Engineer: The target is a DUF6894 domain-containing protein from Methylobacterium, possibly just one domain of it: MGARRYRFHCTDGRDAVFDLSGRLVQRERDLRGFAEQAARALMRGGDAHDAWVGWAVDVYDPLGRRRMTLPFADVPREGR

The starting design is a 94-residue minibinder: DEIELEDGVFVPTRIKLIEDGKRYYLGAGVRKSDKKVHLYAVKISDDKPEVEKLSEDEKKEIKKALSDDQKEEILDKLGRMDSDFPELADYILQ

Structure prediction before any mutation:
């Protein structure tokens, strides 16, 4: 019913960027949009674009269960 | 790069942490007083690391999110410190 705090951790299984703050999300159907935003933020502000091969956003609910995984390759780029 | 703490030595990992737009590295080390693996947030700004404590909730979230490969890399780095901790995998997994 109310918003839940989800965490959007990015990883390729070896390297990672973990989301300590999390985000309040009203509905689970909105999770993909926030996951895409997290991926874009890293790809925009990080190293060369080819460094993201194998990376994905793992979305965790407040109980620590993984609810979805979004590969960076499936994220539409800005301006498309 | 080993960093000396009051209660032990730790190594930073390649894993990054983001909190409110601030970036840190996840660090791990063995605490002298209890010989257990502990997790820290490490801020490296000019080759001089600053270590900040992680809350118990933050530690729990990190432990749940670590992959087996990431845990193995942490244990491997800690093992190179010539440690007497055969239970390292158990502590990281908890």
């Amino acid at each position: 019913m109310g918003a839940r705090r989800y965490r959007f951790h990015c990883t390729d299984g070896r390297d990672a960027v973990f989301d300590l703050s999390g985000r309040l999300v009203q509905r689970e159907r909105d999770l993909r949009g926030f996951a895409e935003q997290a991926a874009r933020a890293l790809m925009r502000g990080g190293d060369a674009h080819d460094a993201w091969v194998g990376w994905a956003v793992d979305v965790y609910d407040p109980l620590g269960r993984r609810r979805m995984t979004l590969p960076f390759a499936d994220v539409p780029r800005e301006g498309r | 790069d080993e960093i000396e703490l009051e209660d032990g030595v730790f190594v930073p990992t390649r894993i990054k942490l983001i909190e409110d737009g601030k970036r840190y590295y996840l660090g791990a080390g063995v605490r002298k007083s209890d010989k257990k693996v502990h997790l820290y947030a490490v801020k490296i700004s000019d080759d001089k690391p600053e270590v900040e404590k992680l809350s118990e909730d933050e530690k729990k979230e990190i432990k749940k999110a670590l992959s087996d490969d990431q845990k193995e890399e942490i244990l491997d780095k800690l093992g190179r410190m010539d440690s007497d901790f055969p239970e390292l995998a158990d502590y990281i997994l908890q």

Where do they meet?

Analyst: Binder strand 3 pairs with the target strand running through A16, V17 and F18. Binder helix 1 covers target F18 and L20, while helix 2 reaches the loop around target G13, R14 and D15. Nothing here is measured: structures and outcomes alike come from a prediction model.

Engineer: The starting design is the current lead, and each round mutates whichever binder holds that place. Weaker or stronger with K64D?

Analyst: Neither, by prediction, so the lead stays. Binder K64, in helix 1, hydrogen-bonds to the backbone of target L63 and rests against G64. Aspartate gives that up and only grazes target Y60, which suggests the lysine's contacts contribute little.

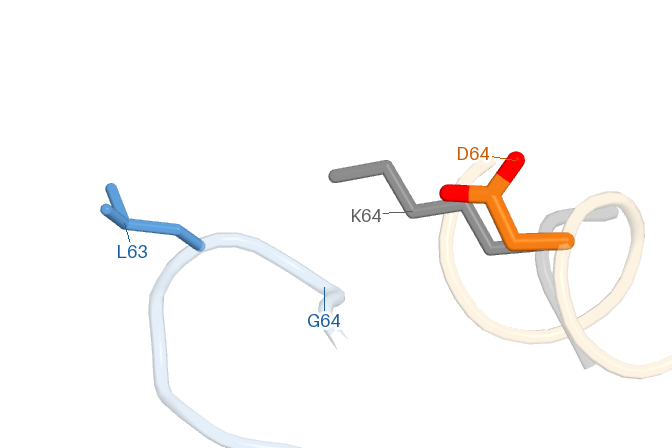
K64D near target L63 and G64, with the old side chain gray, the new one orange and target residues blue. Each close-up shows one of several predicted models, with close polar atoms joined by dashes; the text counts only contacts that most of the models share.

Engineer: How does I62W compare with the current lead in affinity?

Analyst: It is predicted to fall far short. Binder I62 sits in helix 1 against target F18 and L20. With tryptophan, no reliable complex emerges. The large ring probably cannot fit where the helix meets these hydrophobic side chains.

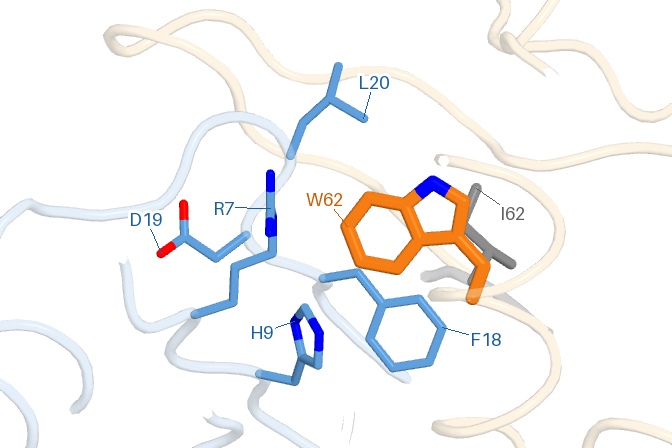
I62W with target R7, H9, F18, D19 and L20.

Engineer: If K16S and Q70D were the only differences, would binding stay the same?

Analyst: No, it is expected to drop sharply, with no trustworthy pose. Binder K16 pairs its backbone with target A16 and F18 and lies against V17. Binder Q70, in helix 2, hydrogen-bonds to target T11 and the D15 backbone. Serine offers less packing, and aspartate brings negative charge near D15, but either could be responsible.

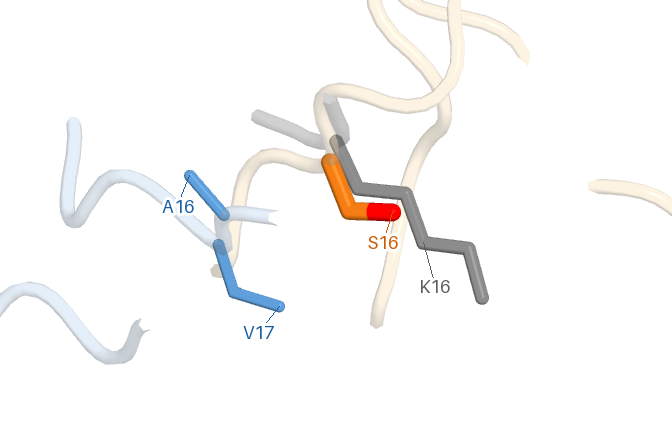
K16S beside target A16 and V17.

Engineer: Weaker or stronger with Q70V alone?

Analyst: Much weaker in the model, which cannot settle on a binding pose. Valine has no amide to hydrogen-bond with target T11 or D15, and less reach toward G13 and R14. This single mutation suggests that the glutamine anchors helix 2 to the target loop.

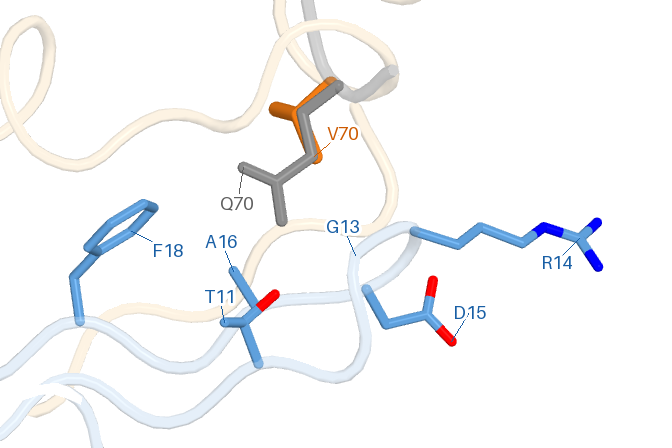
Q70V with target T11, G13, R14, D15, A16 and F18.

Engineer: How does I15V with K64D compare?

Analyst: Its predicted affinity is far below the lead's, and its placement is uncertain. Binder I15, in the loop before strand 3, nestles against target A16 and F18. Since K64D alone changes little, suspicion falls on valine's shorter reach, although the two mutations might interact.

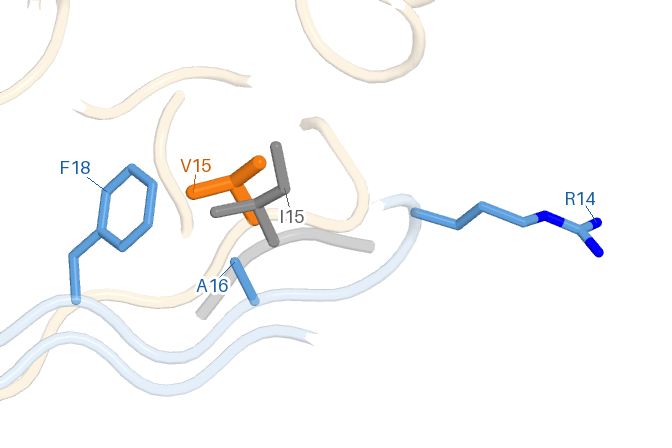
I15V near target R14, A16 and F18.

Engineer: Would binding be unchanged with R14M and L54Q?

Analyst: No, a large decrease is predicted, without a credible complex. Binder R14 forms a salt bridge with target D15, despite lying near the target's own R14. Methionine cannot make that bridge. Binder L54, also in a loop, only brushes target L20, so the lost charge is a plausible cause, though not an isolated one.

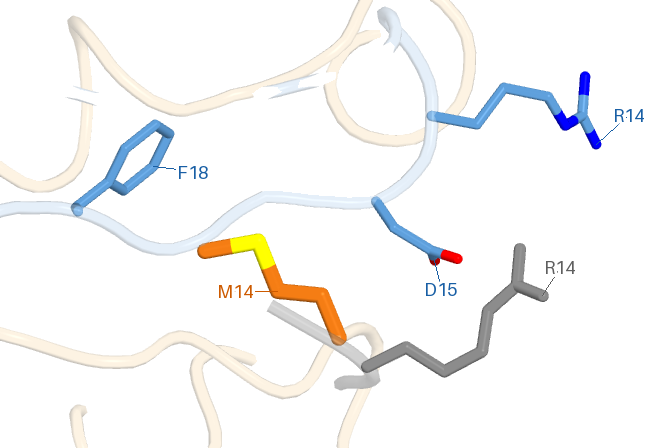
R14M, overlaid on the earlier design's pose, with target R14, D15 and F18.

Engineer: Weaker or stronger with I15T and I18P?

Analyst: Far weaker, by prediction, with no dependable pose. Binder I18 makes backbone hydrogen bonds with target F18 and L20. Proline lacks the backbone NH and tends to disrupt strand pairing. Threonine also shortens the side chain facing target A16 and F18, so the blame may be shared.

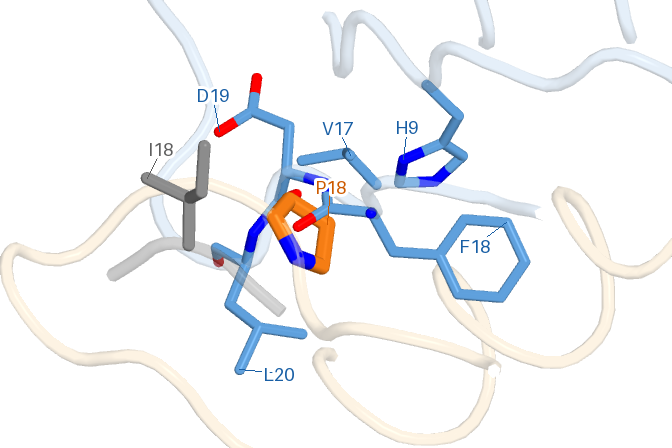
I18P, overlaid on the earlier design's pose, with target H9, V17, F18, D19 and L20.

Engineer: Where does L17F with Q70K stand against the current lead?

Analyst: Far behind in computed affinity, and the docking is unreliable. Binder L17, on strand 3, contacts target F18 and L20, where phenylalanine may be too bulky. Lysine at 70 cannot both donate and accept hydrogen bonds as glutamine does. Either could spoil the fit.

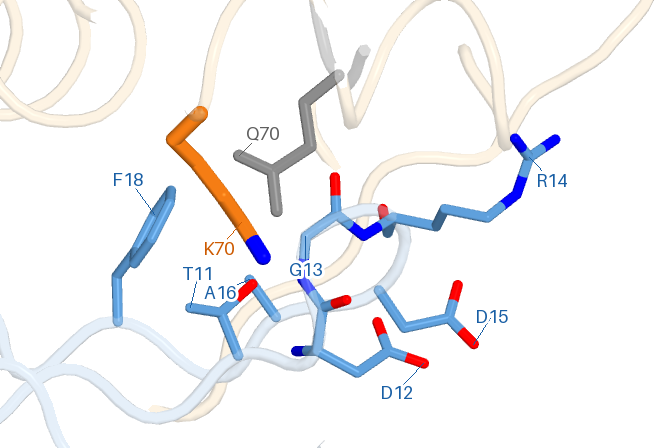
Q70K, overlaid on the earlier design's pose, with target T11, the D12 to D15 stretch, A16 and F18.

Engineer: Would I15N and K64Y leave binding as it is?

Analyst: No, the model expects a steep fall and finds no convincing pose. Asparagine puts a short polar group where isoleucine meets target A16 and F18, while tyrosine adds a ring near target L63 and G64. Their effects cannot be separated.

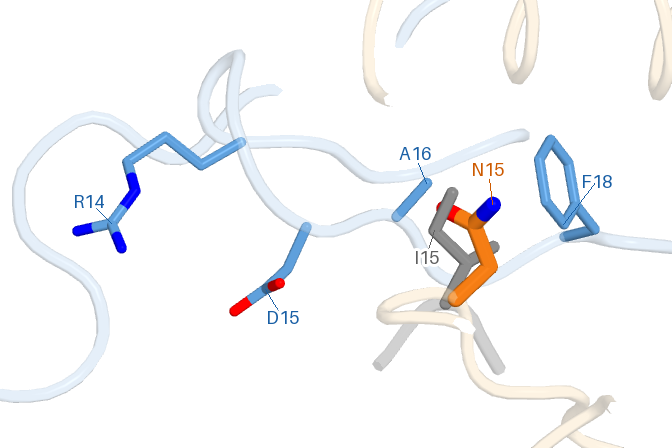
I15N with target R14, D15, A16 and F18.

Engineer: Weaker or stronger with R14K?

Analyst: Weaker, as modelled, so the starting design still leads. Lysine keeps the salt bridge and packing with target D15, and remains near the like charge of target R14. The contacts do not explain the loss, though arginine's broader charged group may suit the site better.

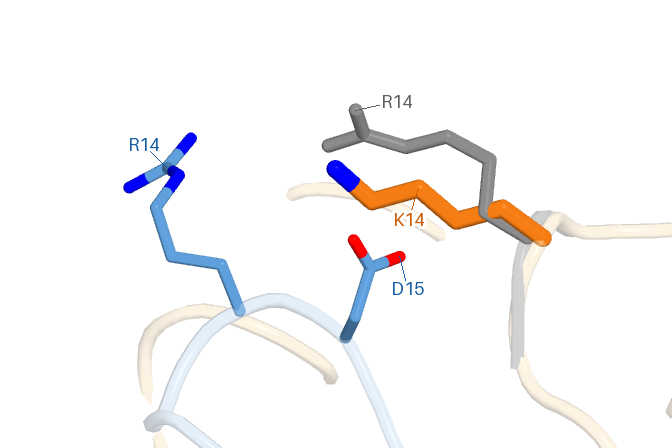
R14K beside target R14 and D15.

Engineer: How does I15Q compare in affinity?

Analyst: It is predicted to outperform the current lead and takes its place. Where isoleucine only packed, glutamine hydrogen-bonds to the backbone of target R14 and A16 while still touching F18. It probably has the length to place its amide where asparagine could not. Elsewhere, binder L54 settles against target L20 as I62 loses that contact.

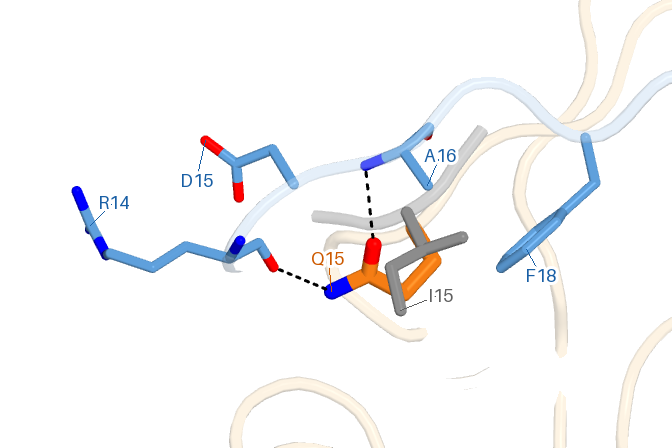
I15Q with target R14, D15, A16 and F18.

Engineer: If L17V and I62V are added, does binding remain the same?

Analyst: No, it is expected to increase, and both mutations are carried forward. Binder V17 keeps target L20 but releases F18, while V62 stays against F18. Binder Q15 also leaves F18, and R23 now reaches target L42. Smaller hydrophobic side chains may let the surfaces seat better, but neither mutation can be credited alone.

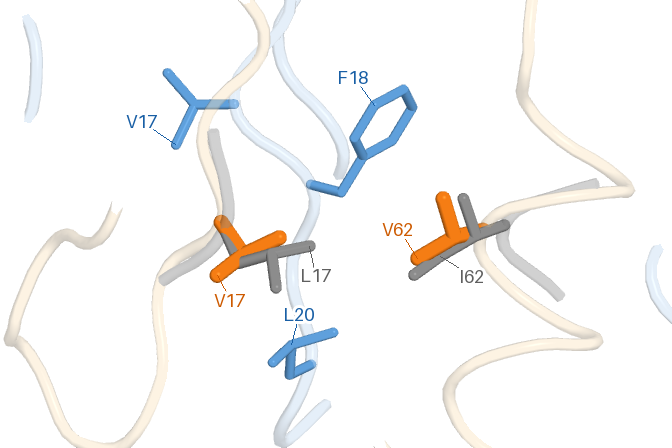
L17V and I62V around target V17, F18 and L20.

Engineer: Weaker or stronger with E58Y and E61D?

Analyst: Weaker, the prediction says, so neither is kept. Both sit in helix 1. Tyrosine extends position 58's packing from target L20 to R7 and D19, and D61 adds a salt bridge to its contact with R7. Binder Q15 and L26 also meet target F18, but binder D20 loses its backbone hydrogen bond to target S21. That loss may matter; extra contacts do not guarantee a better fit.

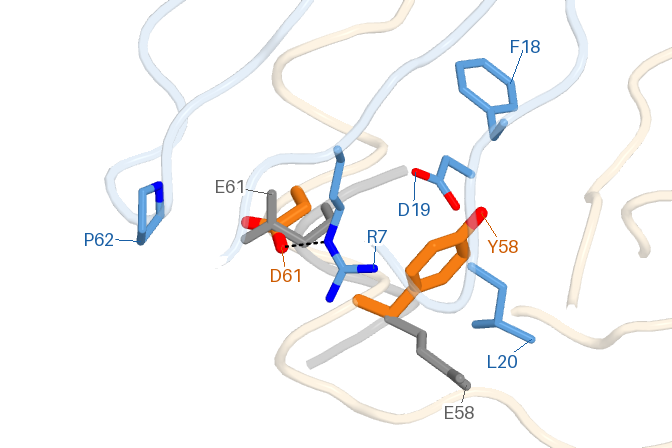
E58Y and E61D with target R7, F18, D19, L20 and P62.

Engineer: How does R14E with L66P measure up to the current lead?

Analyst: It falls well short in predicted affinity, with no clear binding mode. Glutamate would face target D15 with like charge, replacing the salt bridge with repulsion. Proline could distort the loop where binder L66 leans on target F18. Both are plausible causes.

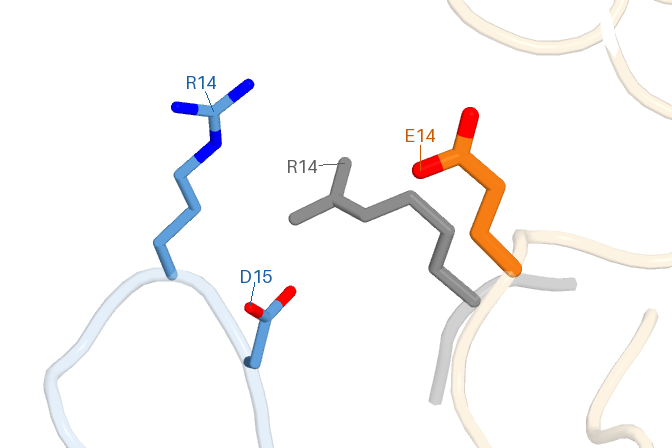
R14E, overlaid on the earlier design's pose, beside target R14 and D15.

Engineer: Would binding hold steady with Q15R and V17M?

Analyst: No, computed binding drops heavily and the pose becomes doubtful. Arginine replaces the amide that bonds to the backbone of target R14 and A16, and adds positive charge near R14. Methionine restores bulk beside target L20. The pair does not reveal which matters more.

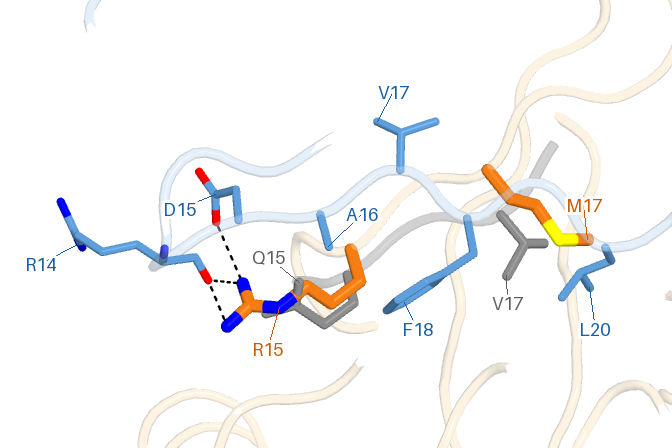
Q15R and V17M along target R14, D15, A16, V17, F18 and L20.

Engineer: Weaker or stronger with L54R and V62S?

Analyst: Much weaker in the prediction, which yields no firm placement. In the lead, binder L54 covers target L20 and V62 covers F18. A charged and a small polar side chain would presumably shield that hydrophobic patch poorly, though their shares are unknown.

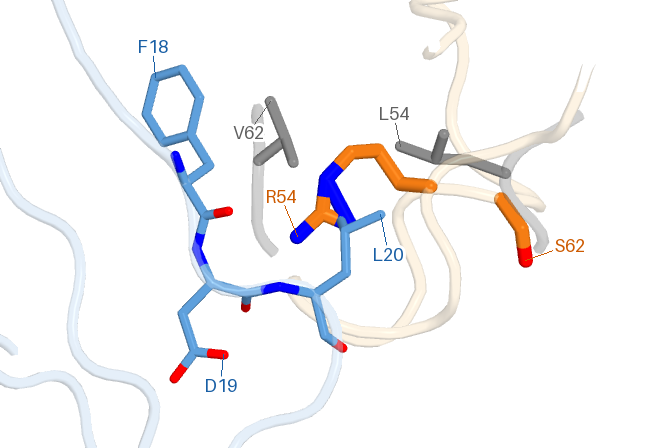
V62S and L54R, overlaid on the earlier design's pose, with target F18, D19 and L20.

Engineer: How does R14Y with K16Y compare?

Analyst: It is modelled as far weaker than the lead, with no secure pose. Tyrosine at 14 cannot form the salt bridge to target D15. At 16 it could in principle keep the backbone pairing, but its ring may crowd target V17. Neither effect is isolated.

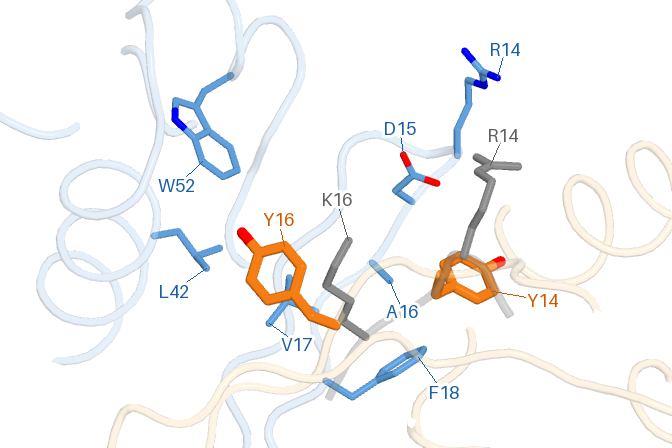
R14Y and K16Y with target R14, D15, A16, V17, F18, L42 and W52.

Engineer: If R23Y and E61A were the only differences, would binding remain the same?

Analyst: No, it is predicted to increase, making this the current lead. On strand 4, binder R23 touches target L42, whereas tyrosine lies against both L42 and V17, a hydrophobic surface that should suit an aromatic ring. Alanine at 61 still contacts target R7, suggesting that an acid is unnecessary there. The gain belongs to the pair.

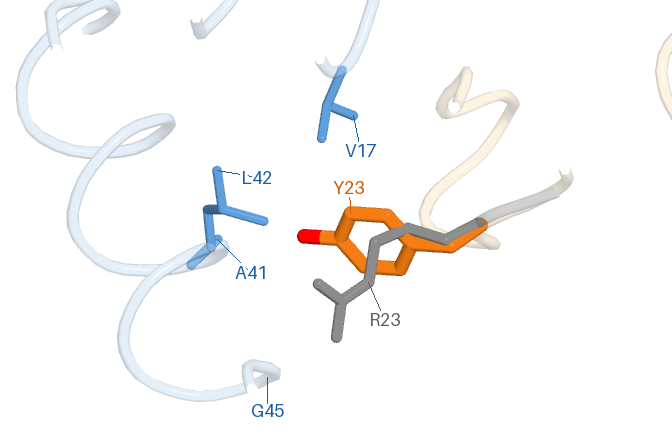
R23Y with target V17, A41, L42 and G45.

Engineer: Which design is best overall?

Analyst: That one, carrying I15Q, L17V, R23Y, E61A and I62V. It is predicted to bind far better than the start, with a confidently modelled interface. Its sequence is: DEIELEDGVFVPTRQKVIEDGKYYYLGAGVRKSDKKVHLYAVKISDDKPEVEKLSEDEKKAVKKALSDDQKEEILDKLGRMDSDFPELADYILQ

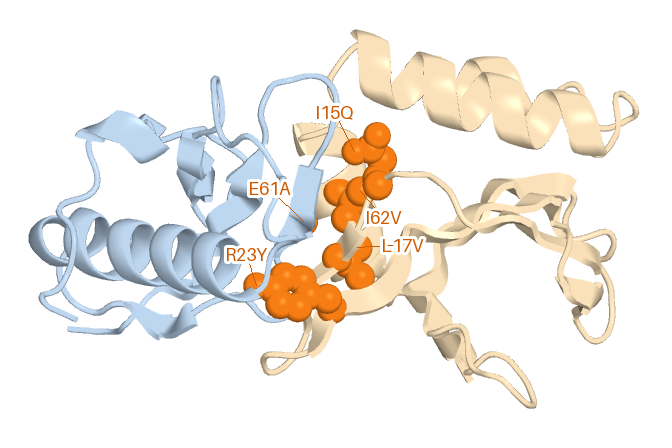
The final complex, with the target pale blue, the binder pale orange and side chains that differ from the start as orange spheres.

Engineer: What does this target want from a binder?

Analyst: The predictions favor an intact strand pairing, with binder K16 and I18 bonded to the backbone of target A16, F18 and L20. At the target's polar loop they favor arginine at binder 14 for D15, glutamine at 15 for the R14 and A16 backbone, and glutamine at 70 for T11 and the D15 backbone.

Over target F18 and L20, they favor modest hydrophobic side chains: valine at binder 17 and 62, leucine at 54 and 66. Tyrosine at 23, facing target V17 and L42, does well alongside alanine at 61, while position 64 tolerates aspartate.

They disfavor tryptophan at 62, valine at 70 and even lysine at 14. On the less certain evidence of paired mutations, they also argue against proline at 18 or 66, short side chains at 15, extra bulk at 17, and polar replacements over the hydrophobic patch.